Substitutions in a minibinder against an ArsR family regulator

The target, an ArsR family transcriptional regulator from Halonotius pteroides: MAMTEEVLREAVSDWVEETTPRERIHSVIERTYDAASADEIAEQAETTSKTARKHLAELSREGFVTETSDSDRQATLYKRSSTSLVLEEAARINDSISKPELVDRITEMEAEIKKYREQTGVDSPEDAALQDTSVDKELLFEWRGTARNLRFAKAALAISQAEHAVEQPHAG

The starting binder, 81 residues long: MRETERERERRRKRNRKSYVINVFLYKFRKILSSSSNSEDTREELEEALKSLIDAVKQMPGFDRSDYLEVIDSLIFFFLLR

Co-folded model of the target and the binder:
């Protein structure tokens, strides 16, 4: 525990010393899937709220960030744009694994989803959480992760196939 | 409809998880960009992964589902490629 805390502190020190505030804000918002305030993003990025707002506005204009309003918190919130995320993850998948391997992975994840549905009697982890207090929390976590990964994998395959179609002579 | 204290605590937990993950992803990228051979690179990545897992396990409010999410992401995108 103490050793792990020292490793974390050293990693943070290296990160801050070796990067700019803009780079850290980009890294934080890049993986911010639940909307957060500029203050929260600044704290995570080891920088000021003023700096965070500046760079988040730039990233929003570029389509990397989505801005939303939340009346409960009375603040502008920011998150990674869903469109930009899907495109980036699809490109990473297509660059990292072969198409046959991707198809195999999709098949495996579909089988896992089928097993979760059989185990719970419902079609989605959201339905399971709403309807049954006895459903295993770890099962729901695993199911949500598999469902997310399956959606990204299918998107990657579809994008790869669409890119191939564009490269055909008649596609122009 | 104002945010409750429970909602604020859940948000703080998520923010701490994201912070730790982002710091260690920087460390992984640095290792991948600077390592000279595959054996040293794999060893450094395994050590960094162990440190991340230990850090996540020790964070207040982190449970097995948080740990599994981190592992799945790394296996799928970083360690299996």

The binder's first helix lies across a mostly helical target surface, where Ala11, Val12 and Trp15 sit near the polar Glu18, Arg31, Glu40, Gln44 and Glu46. Its third helix reaches target Glu138 and Phe141. All structures and outcomes here are model predictions, plausible but untested by experiment. Each step is compared with the baseline, the best design so far, and substituted residues are always the binder's.

1. Glu3Lys/Phe77Tyr. Glu3 rests against target Arg73, and Phe77 grazes target Glu89 and Arg92. Predicted binding is essentially unchanged. Neither new side chain finds a steady partner, suggesting that the old contacts matter little.

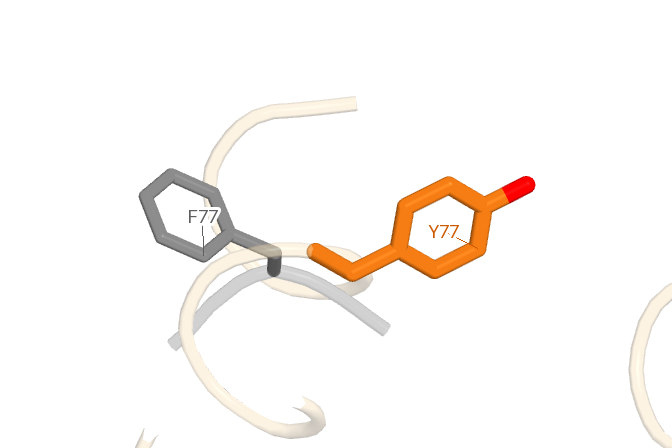
Phe77Tyr, with no target residue near enough to draw; close-ups show old side chains gray, new ones orange and target residues blue. Dashes in these pictures mark polar contacts in a single prediction; the text follows the consensus of the predictions, so the two can differ.

2. Asn22Phe/Gln58Asn. Asn22 lies just within reach of target Ser27, Val28 and Arg31, while Gln58 touches target Met1. Computed binding goes down sharply, and the model cannot place the binder reliably. A phenyl ring may be too large for position 22, though Asn58 could also contribute.

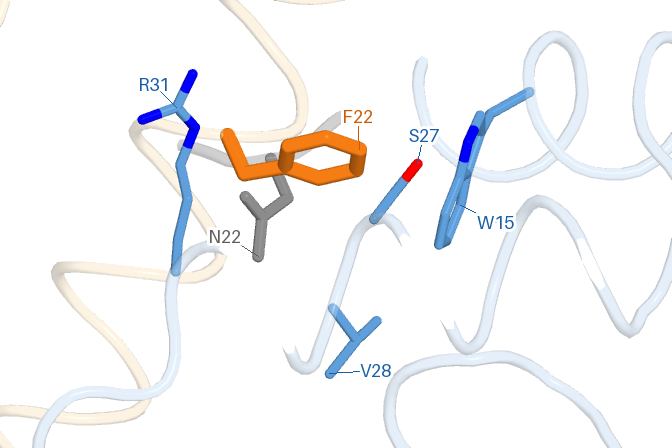
Asn22Phe with target Trp15, Ser27, Val28 and Arg31.

3. Glu3Arg/Leu68Glu. Glu3 contacts target Arg73, and Leu68, in the third helix, leans on target Phe141. The pair is predicted to be harmless. Both contacts disappear, but the binder shifts and its Asn15 and Ser18 hydrogen-bond to target Gln44, perhaps compensating.

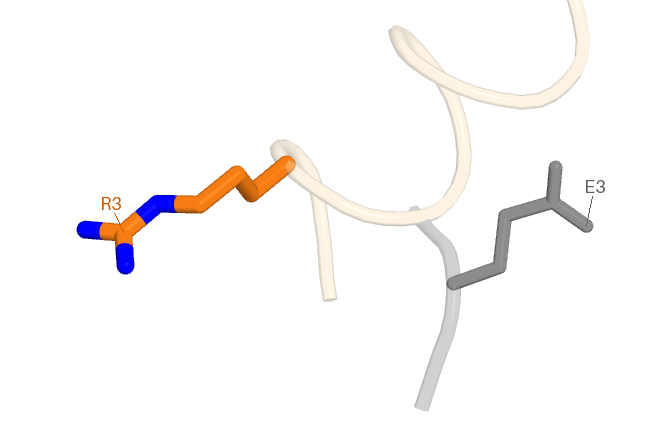
Glu3Arg, with the old binder overlaid on the new pose and no target residue near enough to draw.

4. Asn15Ala/Val23Ala. Asn15 hydrogen-bonds to target Glu40, and Val23 nestles against target Ala11, Val12 and Trp15. This is expected to hurt. Ala15 touches target Glu43 without a hydrogen bond, and binder Arg11 loses its salt bridge to Glu40. Ala23 keeps the same neighbours but probably fills the hydrophobic patch less well.

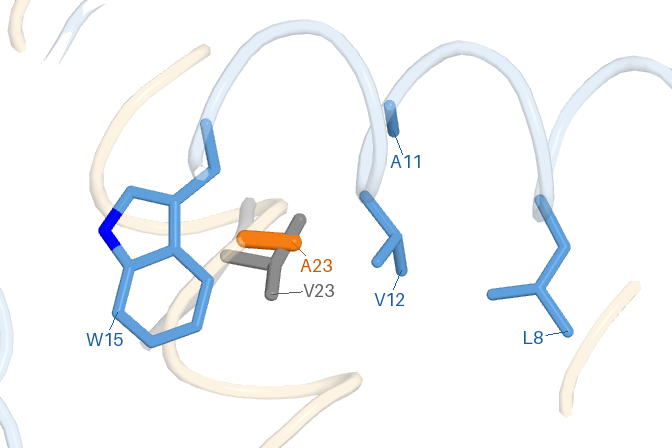
Val23Ala with target Leu8, Ala11, Val12 and Trp15.

5. Tyr19Lys/Asn22Ser. Tyr19 lies along target Val12, Gln44 and Glu46, hydrogen-bonding to the last; Asn22 only skims the target around Arg31. Predicted binding is improved, and both substitutions enter the baseline. In a shifted pose, Lys19 keeps tyrosine's neighbours and forms a salt bridge with Glu46. Ser22 fits against target Trp15 and hydrogen-bonds to Arg31. Charge pairing and a compact polar side chain could each explain the gain.

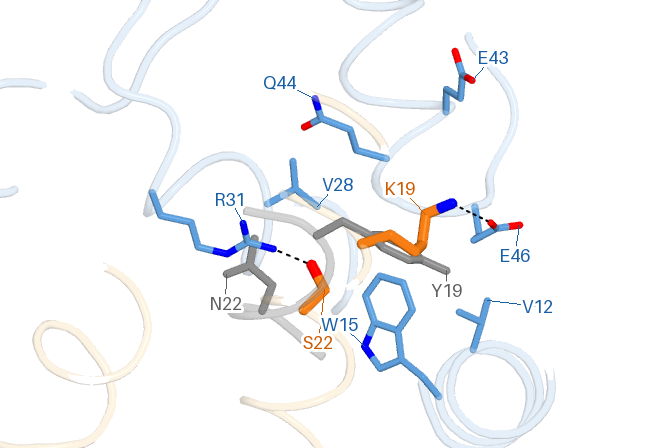
Tyr19Lys/Asn22Ser with target Val12, Trp15, Val28, Arg31, Glu43, Gln44 and Glu46.

6. Arg11Gln/Asp72Pro. Arg11 sits against target Glu40; Asp72 touches target Phe141 and pairs with Arg148. Computed binding goes down. Gln11 hardly reaches Glu40, Pro72 only brushes target Tyr33, and the binder moves. Proline likely distorts the third helix as well as removing a salt bridge.

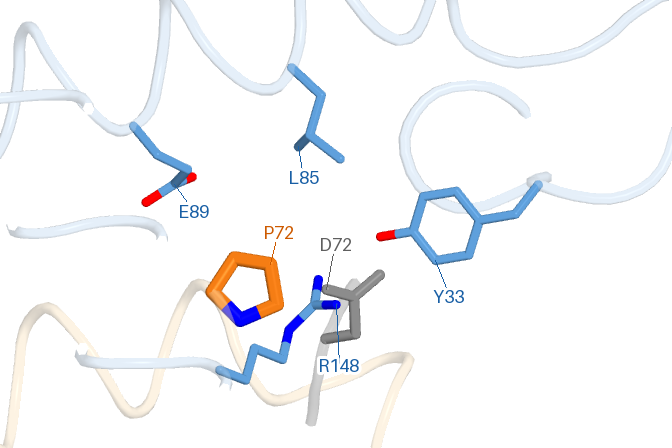
Asp72Pro with target Tyr33, Leu85, Glu89 and Arg148, the old binder overlaid on the new pose.

7. Arg29Asn/Asp72Ala/Leu80Ala/Arg81His. Arg29 and Asp72 form salt bridges with target Glu30 and Arg148, respectively, while Leu80 and Arg81 lightly touch target Arg92 and Asn149. The set is predicted to be harmful. Asn29 and Ala72 have no lasting partners, and Ala80 and His81 only graze Arg92. The lost charge pairs are a plausible cause.

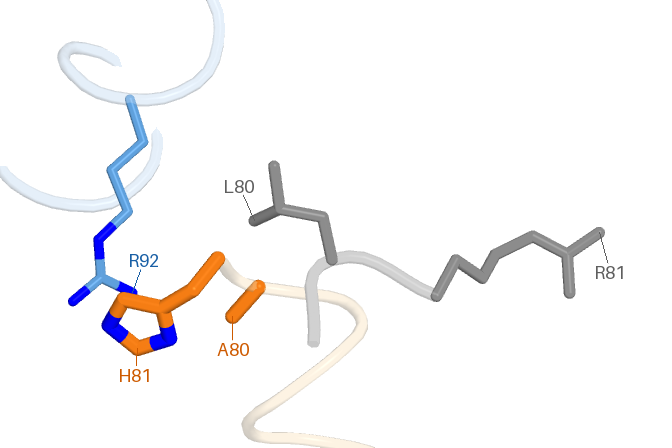
Leu80Ala/Arg81His with target Arg92, the old binder overlaid on the new pose.

8. Asn15His/Tyr26Trp. Asn15 now hydrogen-bonds to target Glu43 and Gln44. Tyr26 covers target Trp15, Glu18 and Thr19, with a hydrogen bond to Glu18. Predicted binding is reduced. His15 lies against target Glu40 and Gln44, and Trp26 extends to target Asp14, but neither keeps the old hydrogen bonds. The added packing apparently falls short in this combination.

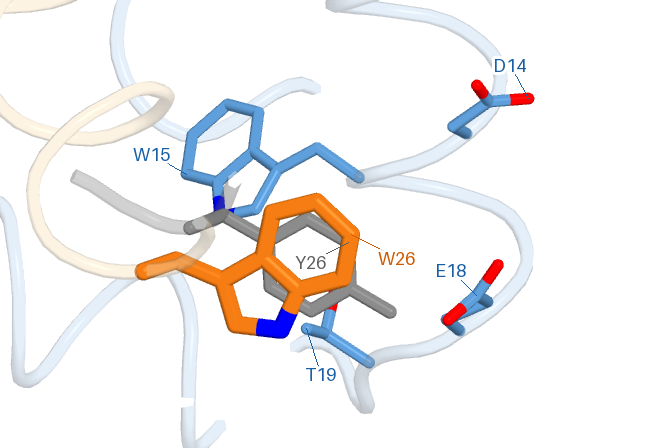
Tyr26Trp with target Asp14, Trp15, Glu18 and Thr19.

9. Ser22Leu/Leu25Gly/Tyr26Val/Leu68Val. Ser22 bonds to target Arg31, which Leu25 brushes; Tyr26 covers the target Trp15 patch, and Leu68 meets target Phe141. Computed binding drops steeply, with no dependable placement of the binder. Crowding at 22, a helix-weakening glycine and the missing aromatic ring are all possible reasons.

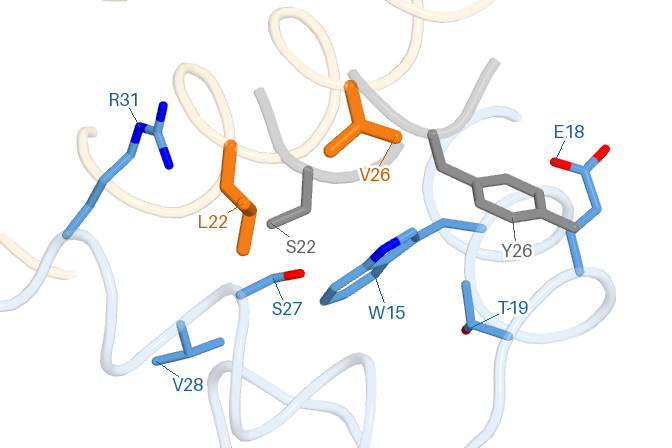
Ser22Leu/Tyr26Val with target Trp15, Glu18, Thr19, Ser27, Val28 and Arg31.

10. Arg14Lys/Tyr26Trp. Arg14 forms a salt bridge with target Glu40, and Tyr26 bonds to target Glu18 beside Trp15. Predicted binding stays about the same. Lys14 only skims target Glu40 and Gln44, while Trp26 spreads over target Asp14, Trp15 and Glu18. Either both are tolerated or their effects cancel.

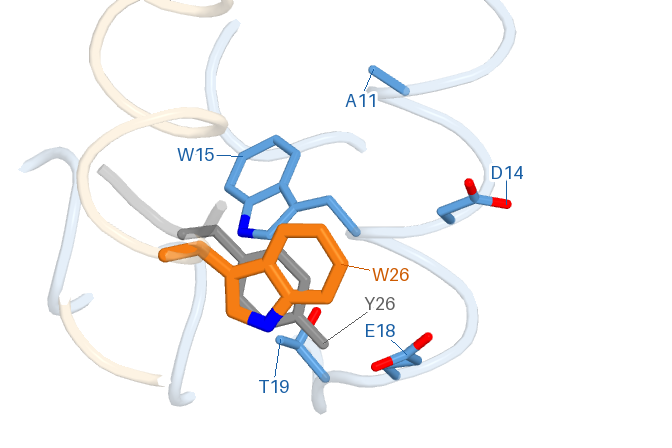
Tyr26Trp with target Ala11, Asp14, Trp15, Glu18 and Thr19.

11. Ser18Trp/Arg29Tyr. Ser18 hydrogen-bonds to target Arg31 and Gln44, and Arg29 pairs with target Glu30. These are expected to hurt badly, and no credible complex emerges. An indole probably cannot fit the polar niche that serine occupies, and Tyr29 also gives up a charge.

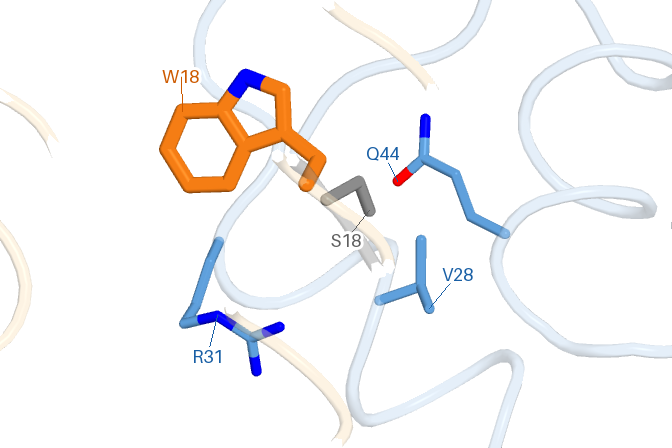
Ser18Trp with target Val28, Arg31 and Gln44.

12. Tyr26Trp/Ala55Ile. Tyr26 rests on target Trp15, Glu18 and Thr19, while Ala55, in the second helix, scarcely reaches target Thr4. Computed binding goes up, so both join the baseline. Trp26 adds target Asp14 to its contacts, and Ile55 settles against target Thr4, Val7 and Leu8. Since Trp26 brings no gain in steps 8 and 10, the new hydrophobic packing at 55 is the likelier contributor, though neither is tested alone.

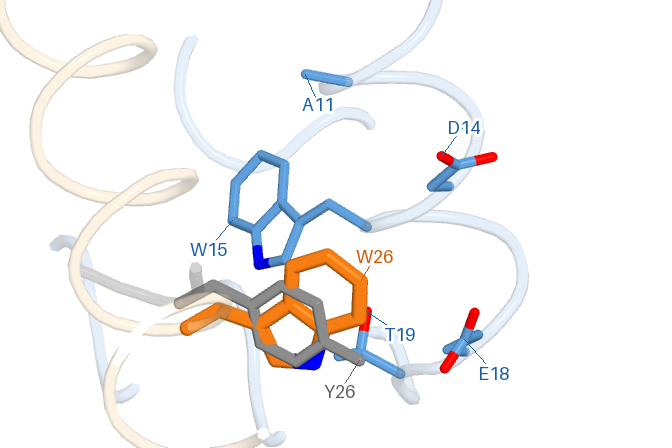
Tyr26Trp with target Ala11, Asp14, Trp15, Glu18 and Thr19.

13. Phe76His/Phe77Gln. In this baseline, Phe76 contacts target Glu89 and Phe152, and Phe77 contacts target Glu30, Arg31 and Tyr33. The swap is predicted to be harmless. His76 meets target Arg148, which loses its salt bridge with binder Asp72, and Gln77 just reaches target Arg92. The contacts do not explain why so much can be lost so cheaply.

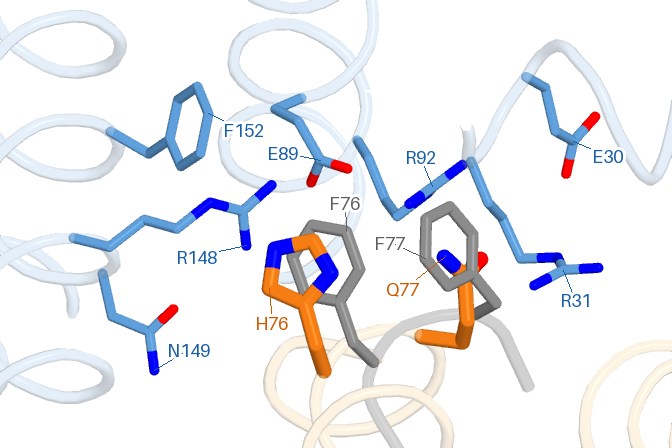
Phe76His/Phe77Gln with target Glu30, Arg31, Glu89, Arg92, Arg148, Asn149 and Phe152.

14. Ser18Thr/Gln58Met/Arg64Asn/Phe77Ala. Ser18 and Gln58 hydrogen-bond to target Gln44 and Thr4, respectively; Arg64 pairs with target Glu138, and Phe77 lies by target Tyr33. Predicted binding is reduced. Thr18 and Met58 still touch their partners but no longer bond to them, and Asn64 and Ala77 lose contact. Given step 13, the lost polar interactions seem likelier causes than the missing ring.

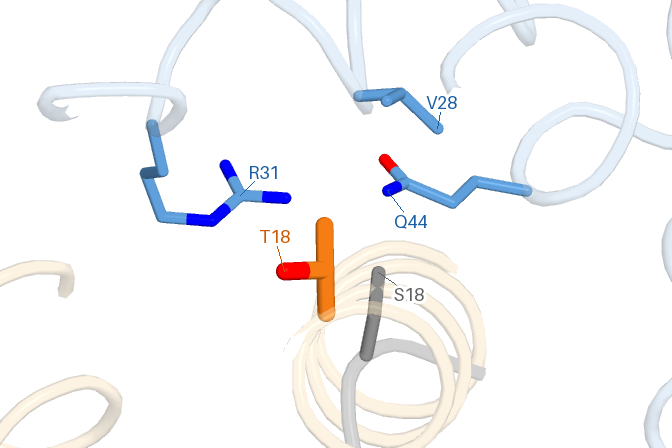
Ser18Thr with target Val28, Arg31 and Gln44.

15. Asn15His/Ser18Asn/Leu68Arg/Leu80Ala. Asn15 bonds to target Glu43 and Gln44, and Ser18 to Gln44. Leu68 touches target Glu138 and Phe141, while Leu80 has no steady partner. The set is expected to help and becomes the baseline. Asn18 hydrogen-bonds to target Arg31, Gln44 and the backbone of Val28. His15 lies on target Glu40 and Gln44, Ala80 meets target Arg92, and Arg68 makes no lasting contact. The amide network at 18 is a plausible explanation, especially as His15 and Ala80 also appear in steps that lower predicted binding, but it is not isolated.

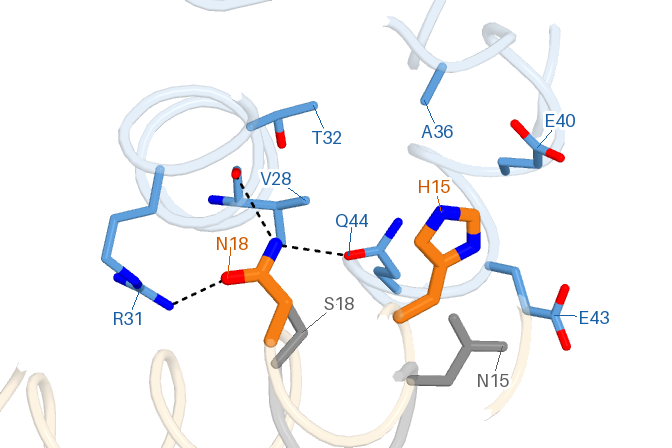
Asn15His/Ser18Asn with target Val28, Arg31, Thr32, Ala36, Glu40, Glu43 and Gln44.

The best design carries the substitutions from steps 5, 12 and 15. Its modelled interface is confident, and its predicted binding is far better than at the start.

Final sequence: MRETERERERRRKRHRKNKVISVFLWKFRKILSSSSNSEDTREELEEALKSLIDIVKQMPGFDRSDYREVIDSLIFFFLAR

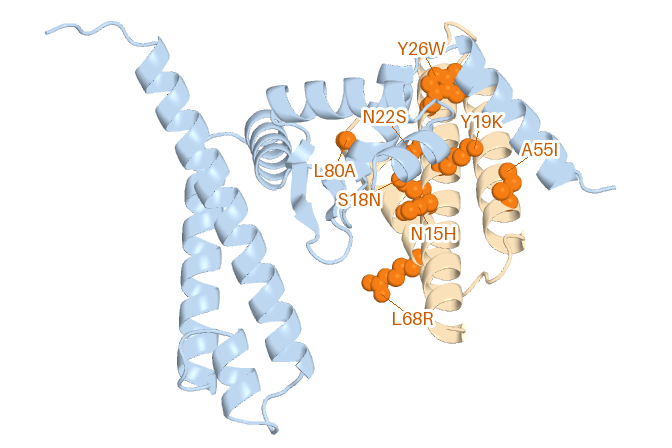
The final complex, with the target pale blue, the binder pale orange and side chains that differ from the start as orange spheres.

The predictions favor an interface carried mainly by the binder's first helix, though every lesson comes from grouped substitutions. Positions 18 and 22 suit compact hydrogen-bonding side chains, Asn and Ser, facing target Arg31. Positive charges complement the acidic surface: binder Lys19 with target Glu46, Arg11 with Glu40, Arg14 with Asp34, and Lys30 with Glu18. The target's hydrophobic patch around Leu8 and Trp15 suits valine at 23, an aromatic ring at 26 and isoleucine at 55, with binder Gln58 bonding to target Thr4 nearby.

Binder positions 3, 68, 76 and 77 appear more forgiving. The predictions argue against bulky hydrophobic residues at 18 or 22, shrinking 23 or 26, putting glycine or proline into the contacting helices, and removing several polar contacts at once without replacing them.